# Shaping a helical minibinder against an FHA domain

The target is an FHA domain-containing protein from unclassified Gammaproteobacteria, and the sequence here may be just one domain of it. Its binding site combines strand residues with several neighbouring loops.

Target sequence: MAVLNLLVDDVVVKSFPLEKSGITIGRSPDCDIQIEESSVSSKHSRIEMIPNPIVAALTDIFIEDLGSMNGTWVNDEQTSRQIIQNKDRIRIAFTEFVLVTDVSGNLAKTTVML

Starting binder, 78 residues: MSAEEKRIEKYKKLIKKAKEAFREYAKTLSPKSAKRNLKTVIEVLKEEFEANGIDIEDVEEEFEEFEEDILEELDELE

This is the structural model for those sequences.
């Protein structure tokens, strides 16, 4: 289970469970995570959850910028697409989130996929 | 070779296959993302091996080679 936590002054004020791949973030009401700020593009970013091709127990989480005006940032570095992991700070324009995952042992043990 | 030695050899080969698979996967990632993912992949592989009764000391050299070779390759791509 992964959750994207919205931060205001470093306090979690709202949580968005990541329950599917292809979660959209943006100003549009059609986005899965809507941010009603003029600085946020209509379709700003997308989160994808992809099974790791080496180890079945892992799900890799990617964030992708969809050509936004003000950028998608991971730990203060702008990105077009990259893996994000537990405790990464994600900023969509000027709105900040932290990713929280439960990789610390909640997954059933699995066989290596090869 | 004994049955235990054959079993350990199978897991050594699995580490080499995982290294080859990771090398291909890393081509789709930035070097930064690949380095972060590598550490997690190796940690989870070790946990899976232990769950299957493999003493990590018996395959430690192969895991070290996996990590060191991939890190060196990623550093050369920058």
């Amino acid at each position: 289970m992964a959750v994207l936590n919205l931060l205001v002054d470093d306090v979690v004020v709202k949580s968005f469970p990541l329950e599917k791949s292809g979660i959209t973030i943006g100003r549009s009401p059609d986005c899965d995570i809507q941010i009603e700020e003029s600085s946020v593009s209509s379709k700003h970013s997308r989160i994808e959850m992809i099974p790791n091709p080496i180890v079945a127990a892992l799900t890799d989480i990617f964030i992708e910028d969809l050509g936004s005006m003000n950028g998608t940032w991971v730990n203060d570095e702008q990105t077009s697409r990259q893996i994000i992991q537990n405790k990464d700070r994600i900023r969509i324009a000027f709105t900040e989130f932290v990713l929280v995952t439960d990789v610390s042992g909640n997954l059933a043990k699995t066989t290596v996929m090869l | 070779m004994s049955a235990e030695e054959k079993r350990i050899e199978k897991y050594k080969k699995l580490i080499k296959k995982a290294k080859e698979a990771f090398r291909e996967y890393a081509k789709t990632l930035s070097p930064k993302s690949a380095k972060r993912n590598l550490k997690t992949v190796i940690e989870v592989l070790k946990e899976e091996f232990e769950a299957n009764g493999i003493d990590i000391e018996d395959v430690e050299e192969e895991f070290e080679e996996f990590e060191e070779d991939i890190l060196e390759e990623l550093d050369e791509l920058e």

The binder meets the target with its first two helices and the loop between them. All structures and changes in binding described here are computed predictions, with no measurement behind them. Each candidate is made from, and compared with, the baseline: the best design so far.

## Helix 1 and its neighbours

What happens with lysine 17 to valine, tyrosine 25 to glutamate and lysine 32 to isoleucine?

Prediction: The modelled interaction gets much weaker, and the binder cannot be placed reliably. In the baseline, Lys17 rests on target Leu114, Lys32 pairs with target Glu77, and Tyr25 covers target Pro53 and Ile54 while hydrogen bonding to Asp60. Glutamate might repel that aspartate, but the three edits cannot be separated.

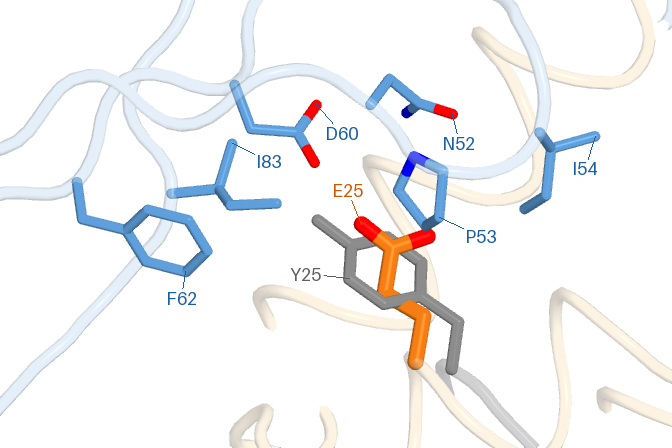
Tyrosine 25 to glutamate near target Pro53, Ile54 and Asp60, with the old side chain gray, the new one orange and target residues blue. The close-ups each come from a single predicted structure, whose polar contacts are dashed; only those that persist from model to model count as bonds in the text.

How about lysine 17 to arginine, alanine 18 to glycine and tyrosine 25 to phenylalanine?

Prediction: This candidate comes out behind. Phe25 still covers target Pro53 and Ile54 but lacks the hydroxyl that bonds to Asp60. That loss may matter, though Arg17 also only grazes target Leu114, and glycine can destabilize a helix.

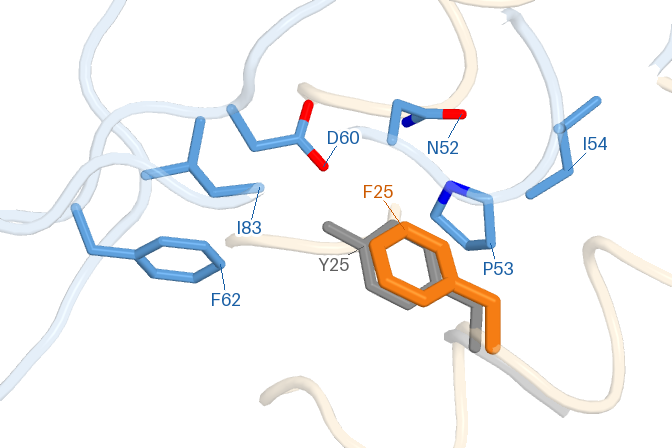
Tyrosine 25 to phenylalanine near target Pro53, Ile54 and Asp60.

What does valine 41 to glutamate do in helix 2?

Prediction: Modelled binding weakens sharply. Valine sits against target Ile54. Glutamate keeps that contact, reaches Leu58 and hydrogen bonds to target Asn52, while binder Arg36 loses its bond to target Gln85. Placing a charge among hydrophobic side chains probably costs more than the new contacts repay.

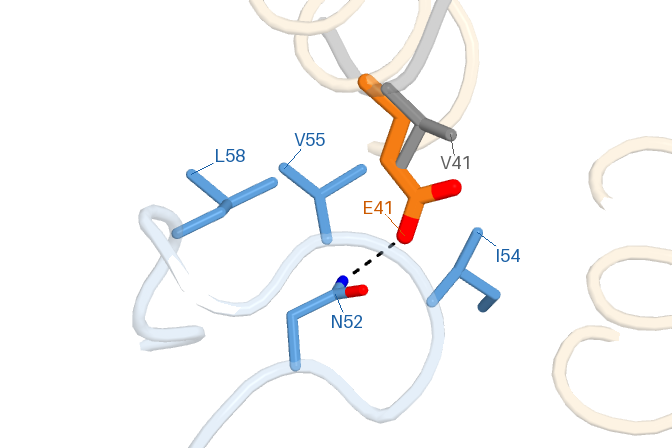
Valine 41 to glutamate near target Asn52, Ile54 and Leu58.

And leucine 29 to histidine, in the connecting loop?

Prediction: The candidate falls far behind. Leucine touches both Phe62 and Ile83 on the target, whereas histidine keeps only Phe62. A flat, polar ring seems a poor fit for this oily patch.

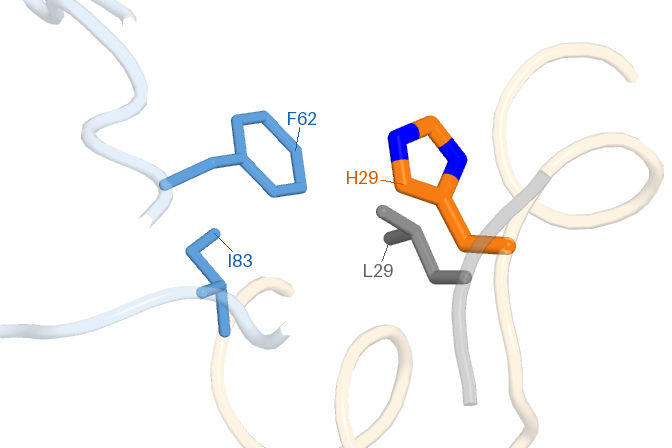
Leucine 29 to histidine beside target Phe62 and Ile83.

What follows from tyrosine 25 to arginine, arginine 36 to leucine and threonine 40 to valine?

Prediction: The modelled interaction is far weaker, with no trustworthy placement. The edits remove Tyr25's ring and hydroxyl, along with the Arg36 side chain that hydrogen bonds to target Gln85 and pairs with Asp88. They also alter the residue against target Leu58. Any of these could contribute.

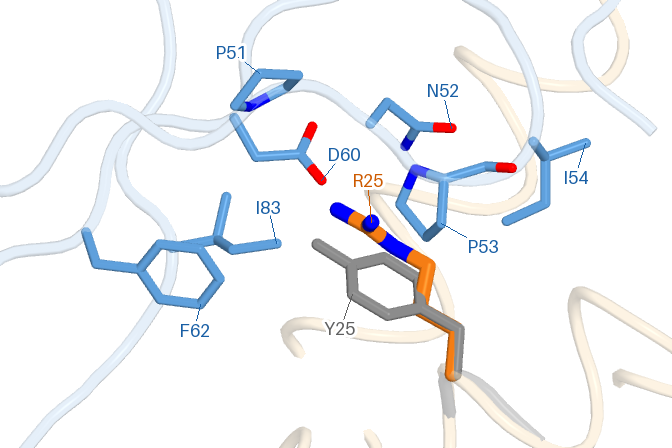
Tyrosine 25 to arginine, overlaid on the baseline pose, near target Pro53, Ile54 and Asp60.

## Along helix 2

What comes of serine 33 to valine, valine 44 to leucine and leucine 45 to valine?

Prediction: This one lands far behind, without a dependable binding pose. Ser33 originally bonds to the backbone of target Ile83. Val44 lies against target Val55 and Leu58, and Leu45 against Val55 and Val112. The swap at 44 and 45 stays hydrophobic, so shape may matter, though valine at 33 also removes a polar group.

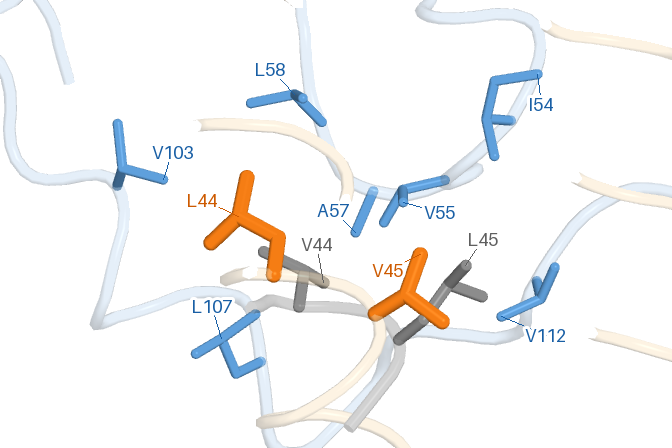
Valine 44 to leucine and leucine 45 to valine near target Val55, Leu58 and Val112.

How does asparagine 37 to lysine fare?

Prediction: Modelled binding is about unchanged. Asparagine hydrogen bonds to target Asn52 and Asp60 and touches Ile83. Lysine instead forms a salt bridge with Asp60 and leans on Gln85. Binder Tyr25 gains a bond to target Asn52, but Lys32, Ser33 and Arg36 each lose a polar contact, so gains and losses may cancel.

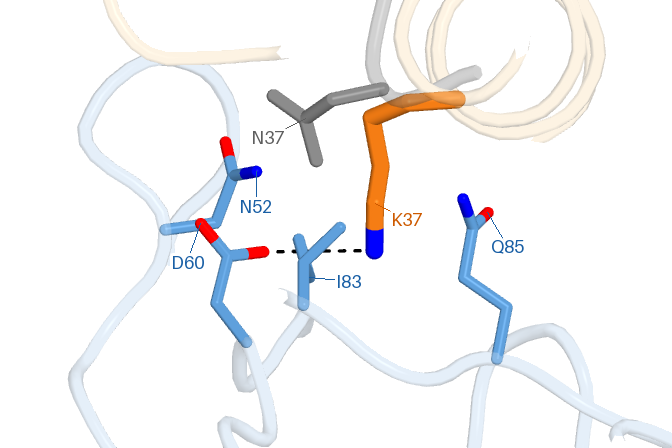
Asparagine 37 to lysine near target Asn52, Asp60, Ile83 and Gln85.

What about alanine 51 to arginine?

Prediction: It comes out level with the baseline. Alanine rests on target Lys109, while arginine only brushes Leu107, Ala108 and Lys109. Binder Ala21 picks up target Leu114. Position 51 seems to have room for a long side chain without profiting from it.

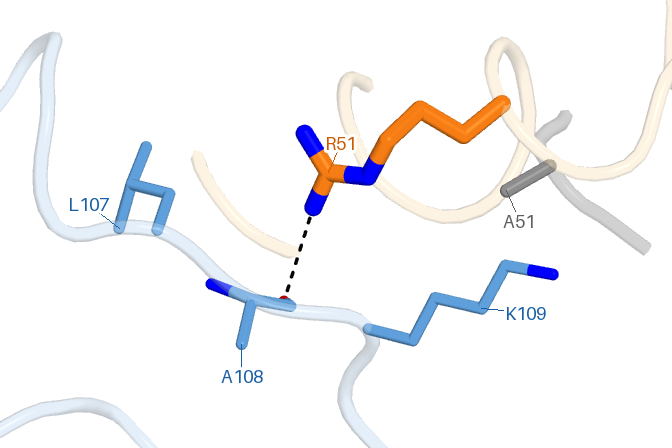
Alanine 51 to arginine near target Leu107, Ala108 and Lys109.

What happens with lysine 13 to glutamate, phenylalanine 22 to tyrosine and threonine 40 to aspartate?

Prediction: The modelled interaction gets stronger, and all three edits enter the baseline. Asp40 keeps threonine's contact with target Leu58 and adds a hydrogen bond to Gln85. Tyr22 meets target Ile54 as phenylalanine did, and position 13 stays clear of the target. Binder Tyr25 loses touch with Ile54, and Glu48 with target Thr110. The new bond is a plausible contributor, but no edit is tested alone.

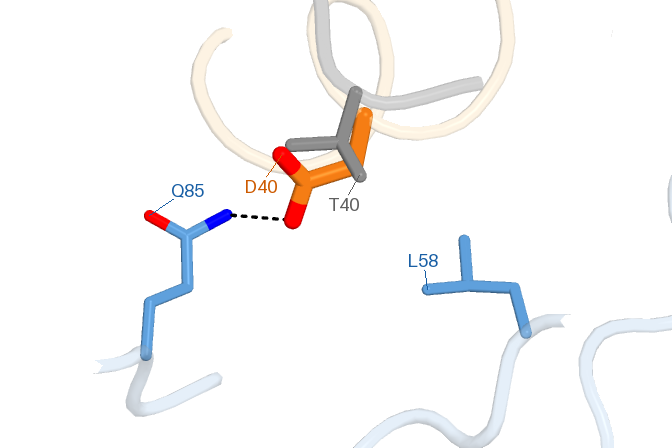
Threonine 40 to aspartate beside target Leu58 and Gln85.

What does serine 33 to asparagine do?

Prediction: It comes out ahead and is carried forward. Asparagine stays against target Ile83 but gives up serine's backbone hydrogen bond, and binder Asn37 loses its bond to target Asn52. Meanwhile, binder Tyr25, Val44 and Glu47 gain contact with target Ile54, Leu58 and Leu107, respectively. The benefit may come from the whole binder settling differently.

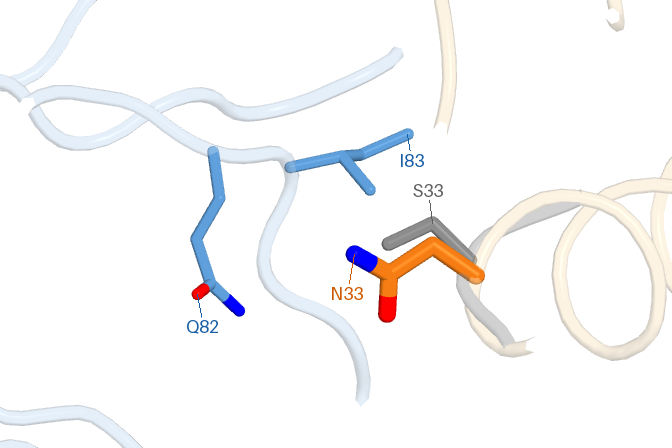
Serine 33 to asparagine near target Gln82 and Ile83, with the old binder overlaid on the new pose.

## Position 40 and its surroundings

How do aspartate 40 to glutamate, glutamate 43 to lysine and glutamate 48 to glutamine fare together?

Prediction: Modelled binding drops steeply. In this baseline, Asp40 touches target Leu58 and Val103 and bonds to Gln85, but the longer glutamate keeps only Leu58. Lys43 loses a faint contact with Val103, and position 48 shifts from target Thr110 to Thr111. Length at 40 may matter, as may removing two negative charges.

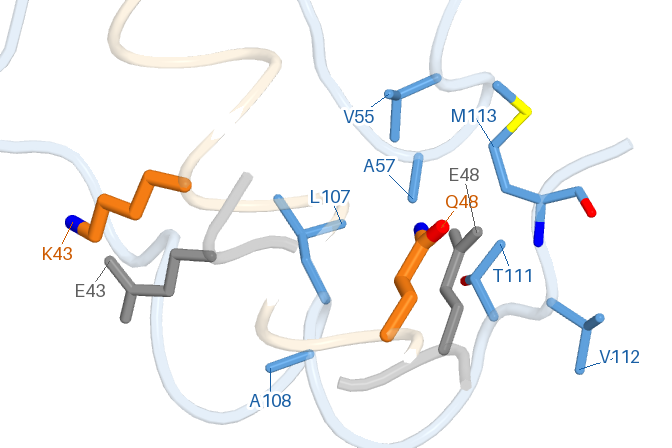
Glutamate 48 to glutamine and glutamate 43 to lysine near target Leu107, Thr111 and Val112.

What about tyrosine 25 to methionine, aspartate 40 to serine and valine 41 to methionine?

Prediction: The candidate trails by a wide margin. Met25 retains target Pro53 but loses Ile54 and Asp60, and binder Asn37 also lets go of Asp60. Ser40 bonds to target Gln85 without reaching Leu58 or Val103, while Met41 still meets Ile54. Losing both bonds to Asp60 is one possible cause.

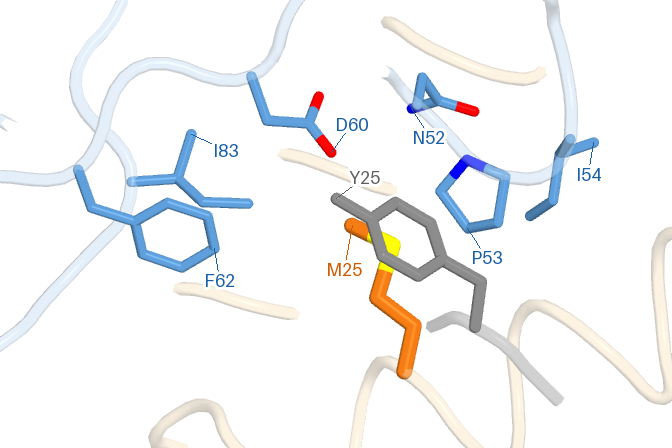
Tyrosine 25 to methionine near target Pro53, Ile54 and Asp60.

And aspartate 40 to phenylalanine alone?

Prediction: The modelled interaction becomes much weaker. The ring touches target Leu58 but loses Val103 and the Gln85 bond. Binder Asn33 gains a bond to the target's Ile83 backbone, yet Val44 and Glu47 part from target Leu58 and Leu107. The bulky ring may be disturbing how helix 2 sits.

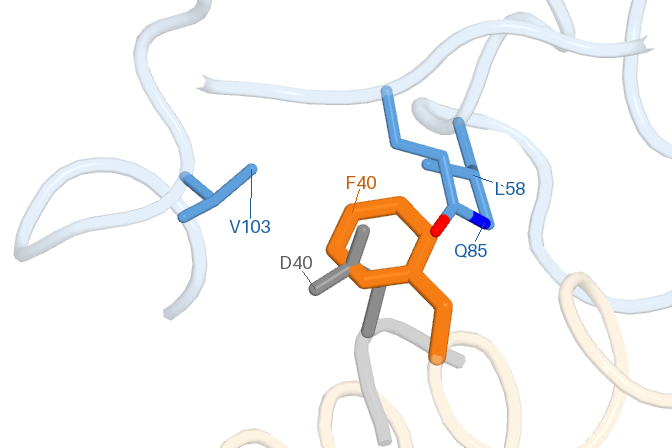
Aspartate 40 to phenylalanine near target Leu58, Gln85 and Val103.

## Helix 2 and the flanking positions

What follows from glutamate 47 to leucine, leucine 71 to glutamate and glutamate 76 to alanine?

Prediction: Modelled binding strengthens, and this trio joins the baseline. Position 47 meets target Leu107 before and after, but now offers a hydrophobic partner in place of a charged one. That is an appealing explanation, although the two helix 3 edits, which make no lasting target contact, could act through the fold.

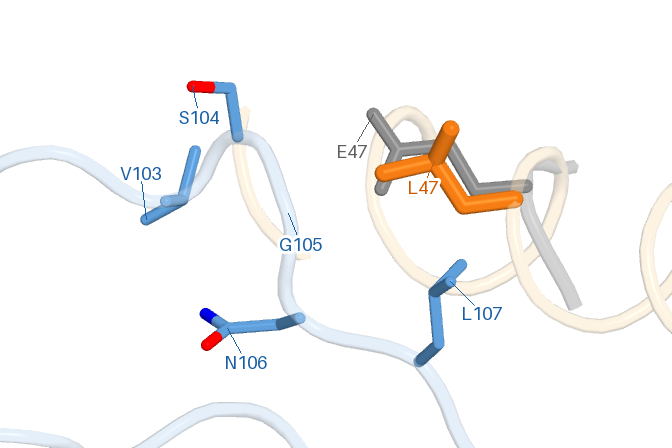
Glutamate 47 to leucine near target Val103, Ser104 and Leu107.

What comes of alanine 18 to lysine, asparagine 37 to arginine and isoleucine 70 to leucine?

Prediction: The result is roughly a tie, so the baseline stays. Lys18 turns a glancing contact with target Ile54 into a closer one with a backbone hydrogen bond. Arg37 trades Ile83 for a bond to the target's Thr59 backbone and forms a salt bridge with Asp60. Leu70 is off the interface, and binder Asp40 loses target Leu58. Added polar contacts bring no net predicted gain.

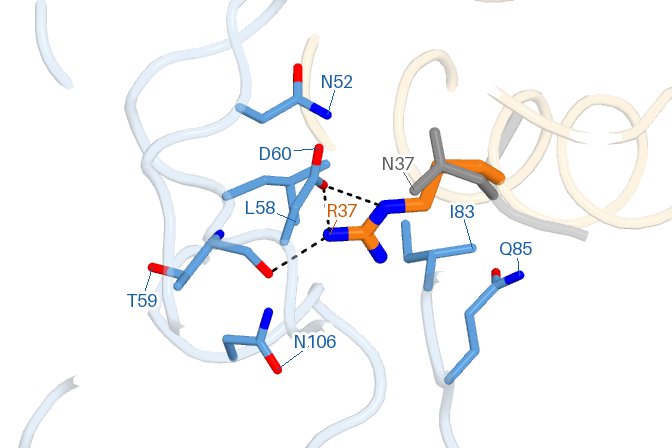
Asparagine 37 to arginine near target Thr59, Asp60 and Ile83.

How about tyrosine 11 to phenylalanine, arginine 36 to proline and asparagine 37 to leucine?

Prediction: This candidate comes out behind. Pro36 bonds to target Gln85 through its backbone but loses the Asp88 salt bridge, and proline can strain a helix. Leu37 touches target Asp60 and Ile83 with no hydrogen bond, while Phe11 is away from the target. Binder Leu29 also loses target Phe62 and Ile83. New hydrogen bonds from binder Lys32, Asn33 and Asp40 apparently do not compensate.

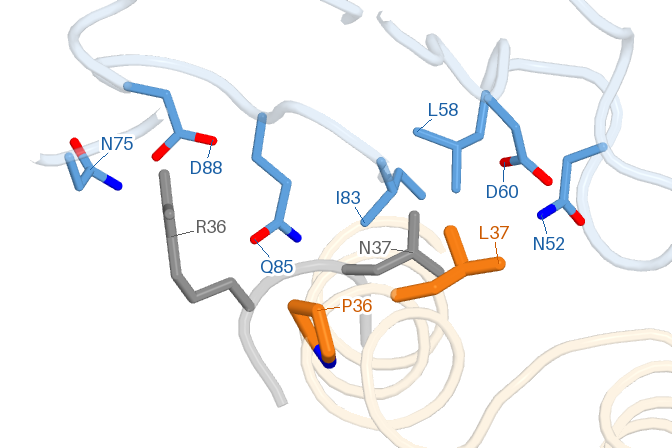
Asparagine 37 to leucine and arginine 36 to proline near target Asp60, Ile83, Gln85 and Asp88.

What happens with arginine 36 to glutamine, aspartate 40 to methionine and glutamate 43 to serine?

Prediction: The modelled interaction weakens greatly. Gln36 makes a backbone bond to target Gln85 but cannot replace the salt bridge to Asp88. Met40 touches target Leu58 as aspartate does, and Ser43 loses light contacts with target Val103 and Ser104. The missing charge pair and the longer residue at 40 are both suspects.

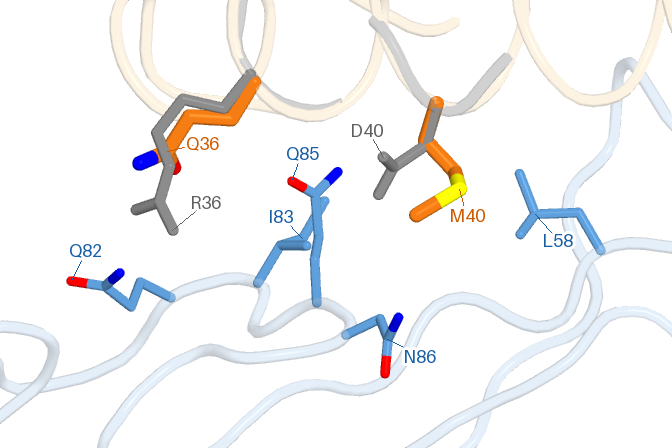
Arginine 36 to glutamine and aspartate 40 to methionine near target Leu58 and Gln85, with the old binder overlaid on the new pose.

How do asparagine 37 to leucine, aspartate 40 to valine and the binder's asparagine 52 to lysine fare?

Prediction: Modelled binding gets weaker. Leu37 keeps target Ile83 but drops the Asp60 bond, Val40 stays on target Leu58, and Lys52 just skims target Lys109. Binder Lys32 and Arg36 gain polar contacts, while Leu29 and Val41 lose target Ile83 and Ile54. Both candidates with Leu37 trail, hinting that Asp60 prefers a polar partner there.

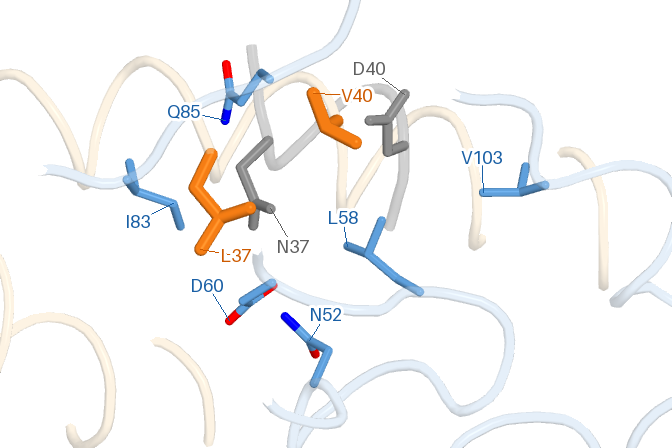
Asparagine 37 to leucine and aspartate 40 to valine near target Leu58, Asp60 and Ile83.

What about alanine 21 to phenylalanine, leucine 29 to phenylalanine and leucine 47 to isoleucine?

Prediction: The candidate ends up far behind. Phe21 exchanges a slight contact with target Ile54 for one with Leu114. Phe29 keeps target Phe62 and Ile83, Ile47 keeps Leu107, and binder Arg36 and Asp40 gain bonds to target Gln85. The contacts do not explain this result.

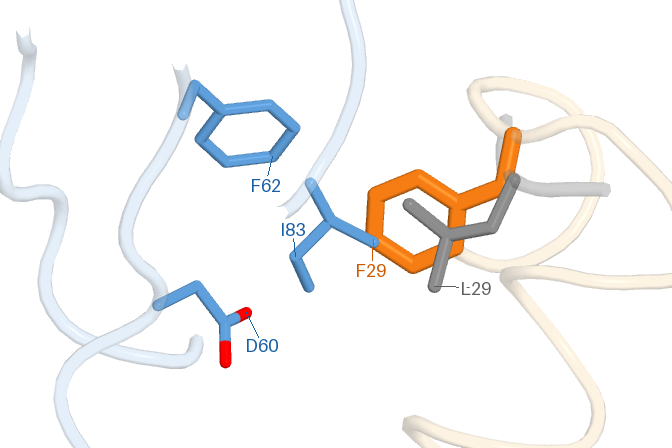
Leucine 29 to phenylalanine near target Asp60, Phe62 and Ile83.

## The complete interface

The best design is the baseline that gained Leu47, Glu71 and Ala76, on top of Glu13, Tyr22, Asp40 and Asn33. It comes out far ahead of the start in the prediction, with a confidently modelled interface.

Final binder: MSAEEKRIEKYKELIKKAKEAYREYAKTLSPKNAKRNLKDVIEVLKLEFEANGIDIEDVEEEFEEFEEDIEEELDALE

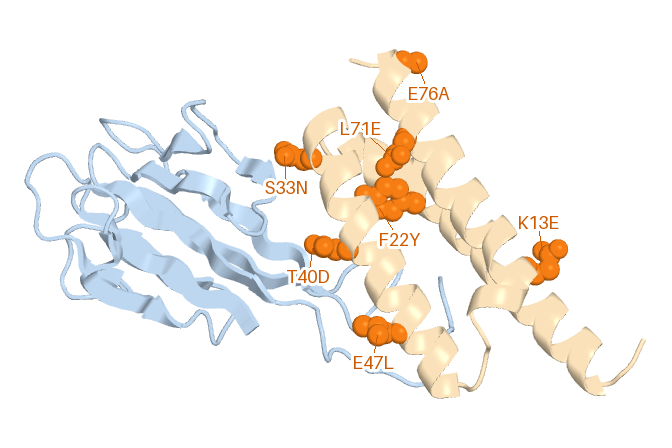
The final complex, with the target pale blue, the binder pale orange and side chains that differ from the start as orange spheres.

## What this target wants

The predictions favor hydrophobic cover of the target's Pro53 to Leu58 stretch by binder Tyr22, Tyr25, Val41, Val44 and Leu45. Leu29 covers target Phe62 and Ile83, and Leu47 meets target Leu107. On their own, a charged glutamate at 41 and a polar histidine at 29 each carry a large predicted cost.

They also favor polar partners for the target's aspartates: Tyr25 and Asn37 for Asp60, and Arg36 for Asp88. Every candidate replacing Tyr25 or Arg36 trails, though always with other edits present. Position 37 tolerates lysine or arginine, while leucine looks less suitable.

At 33, asparagine is favored over serine against target Ile83. At 40, the preferred residue is a compact aspartate beside target Leu58, even though its Gln85 bond is absent from the final model. Bulky phenylalanine is one to avoid there. Throughout, the predictions seem to reward side chains that fit their surroundings more than extra hydrogen bonds.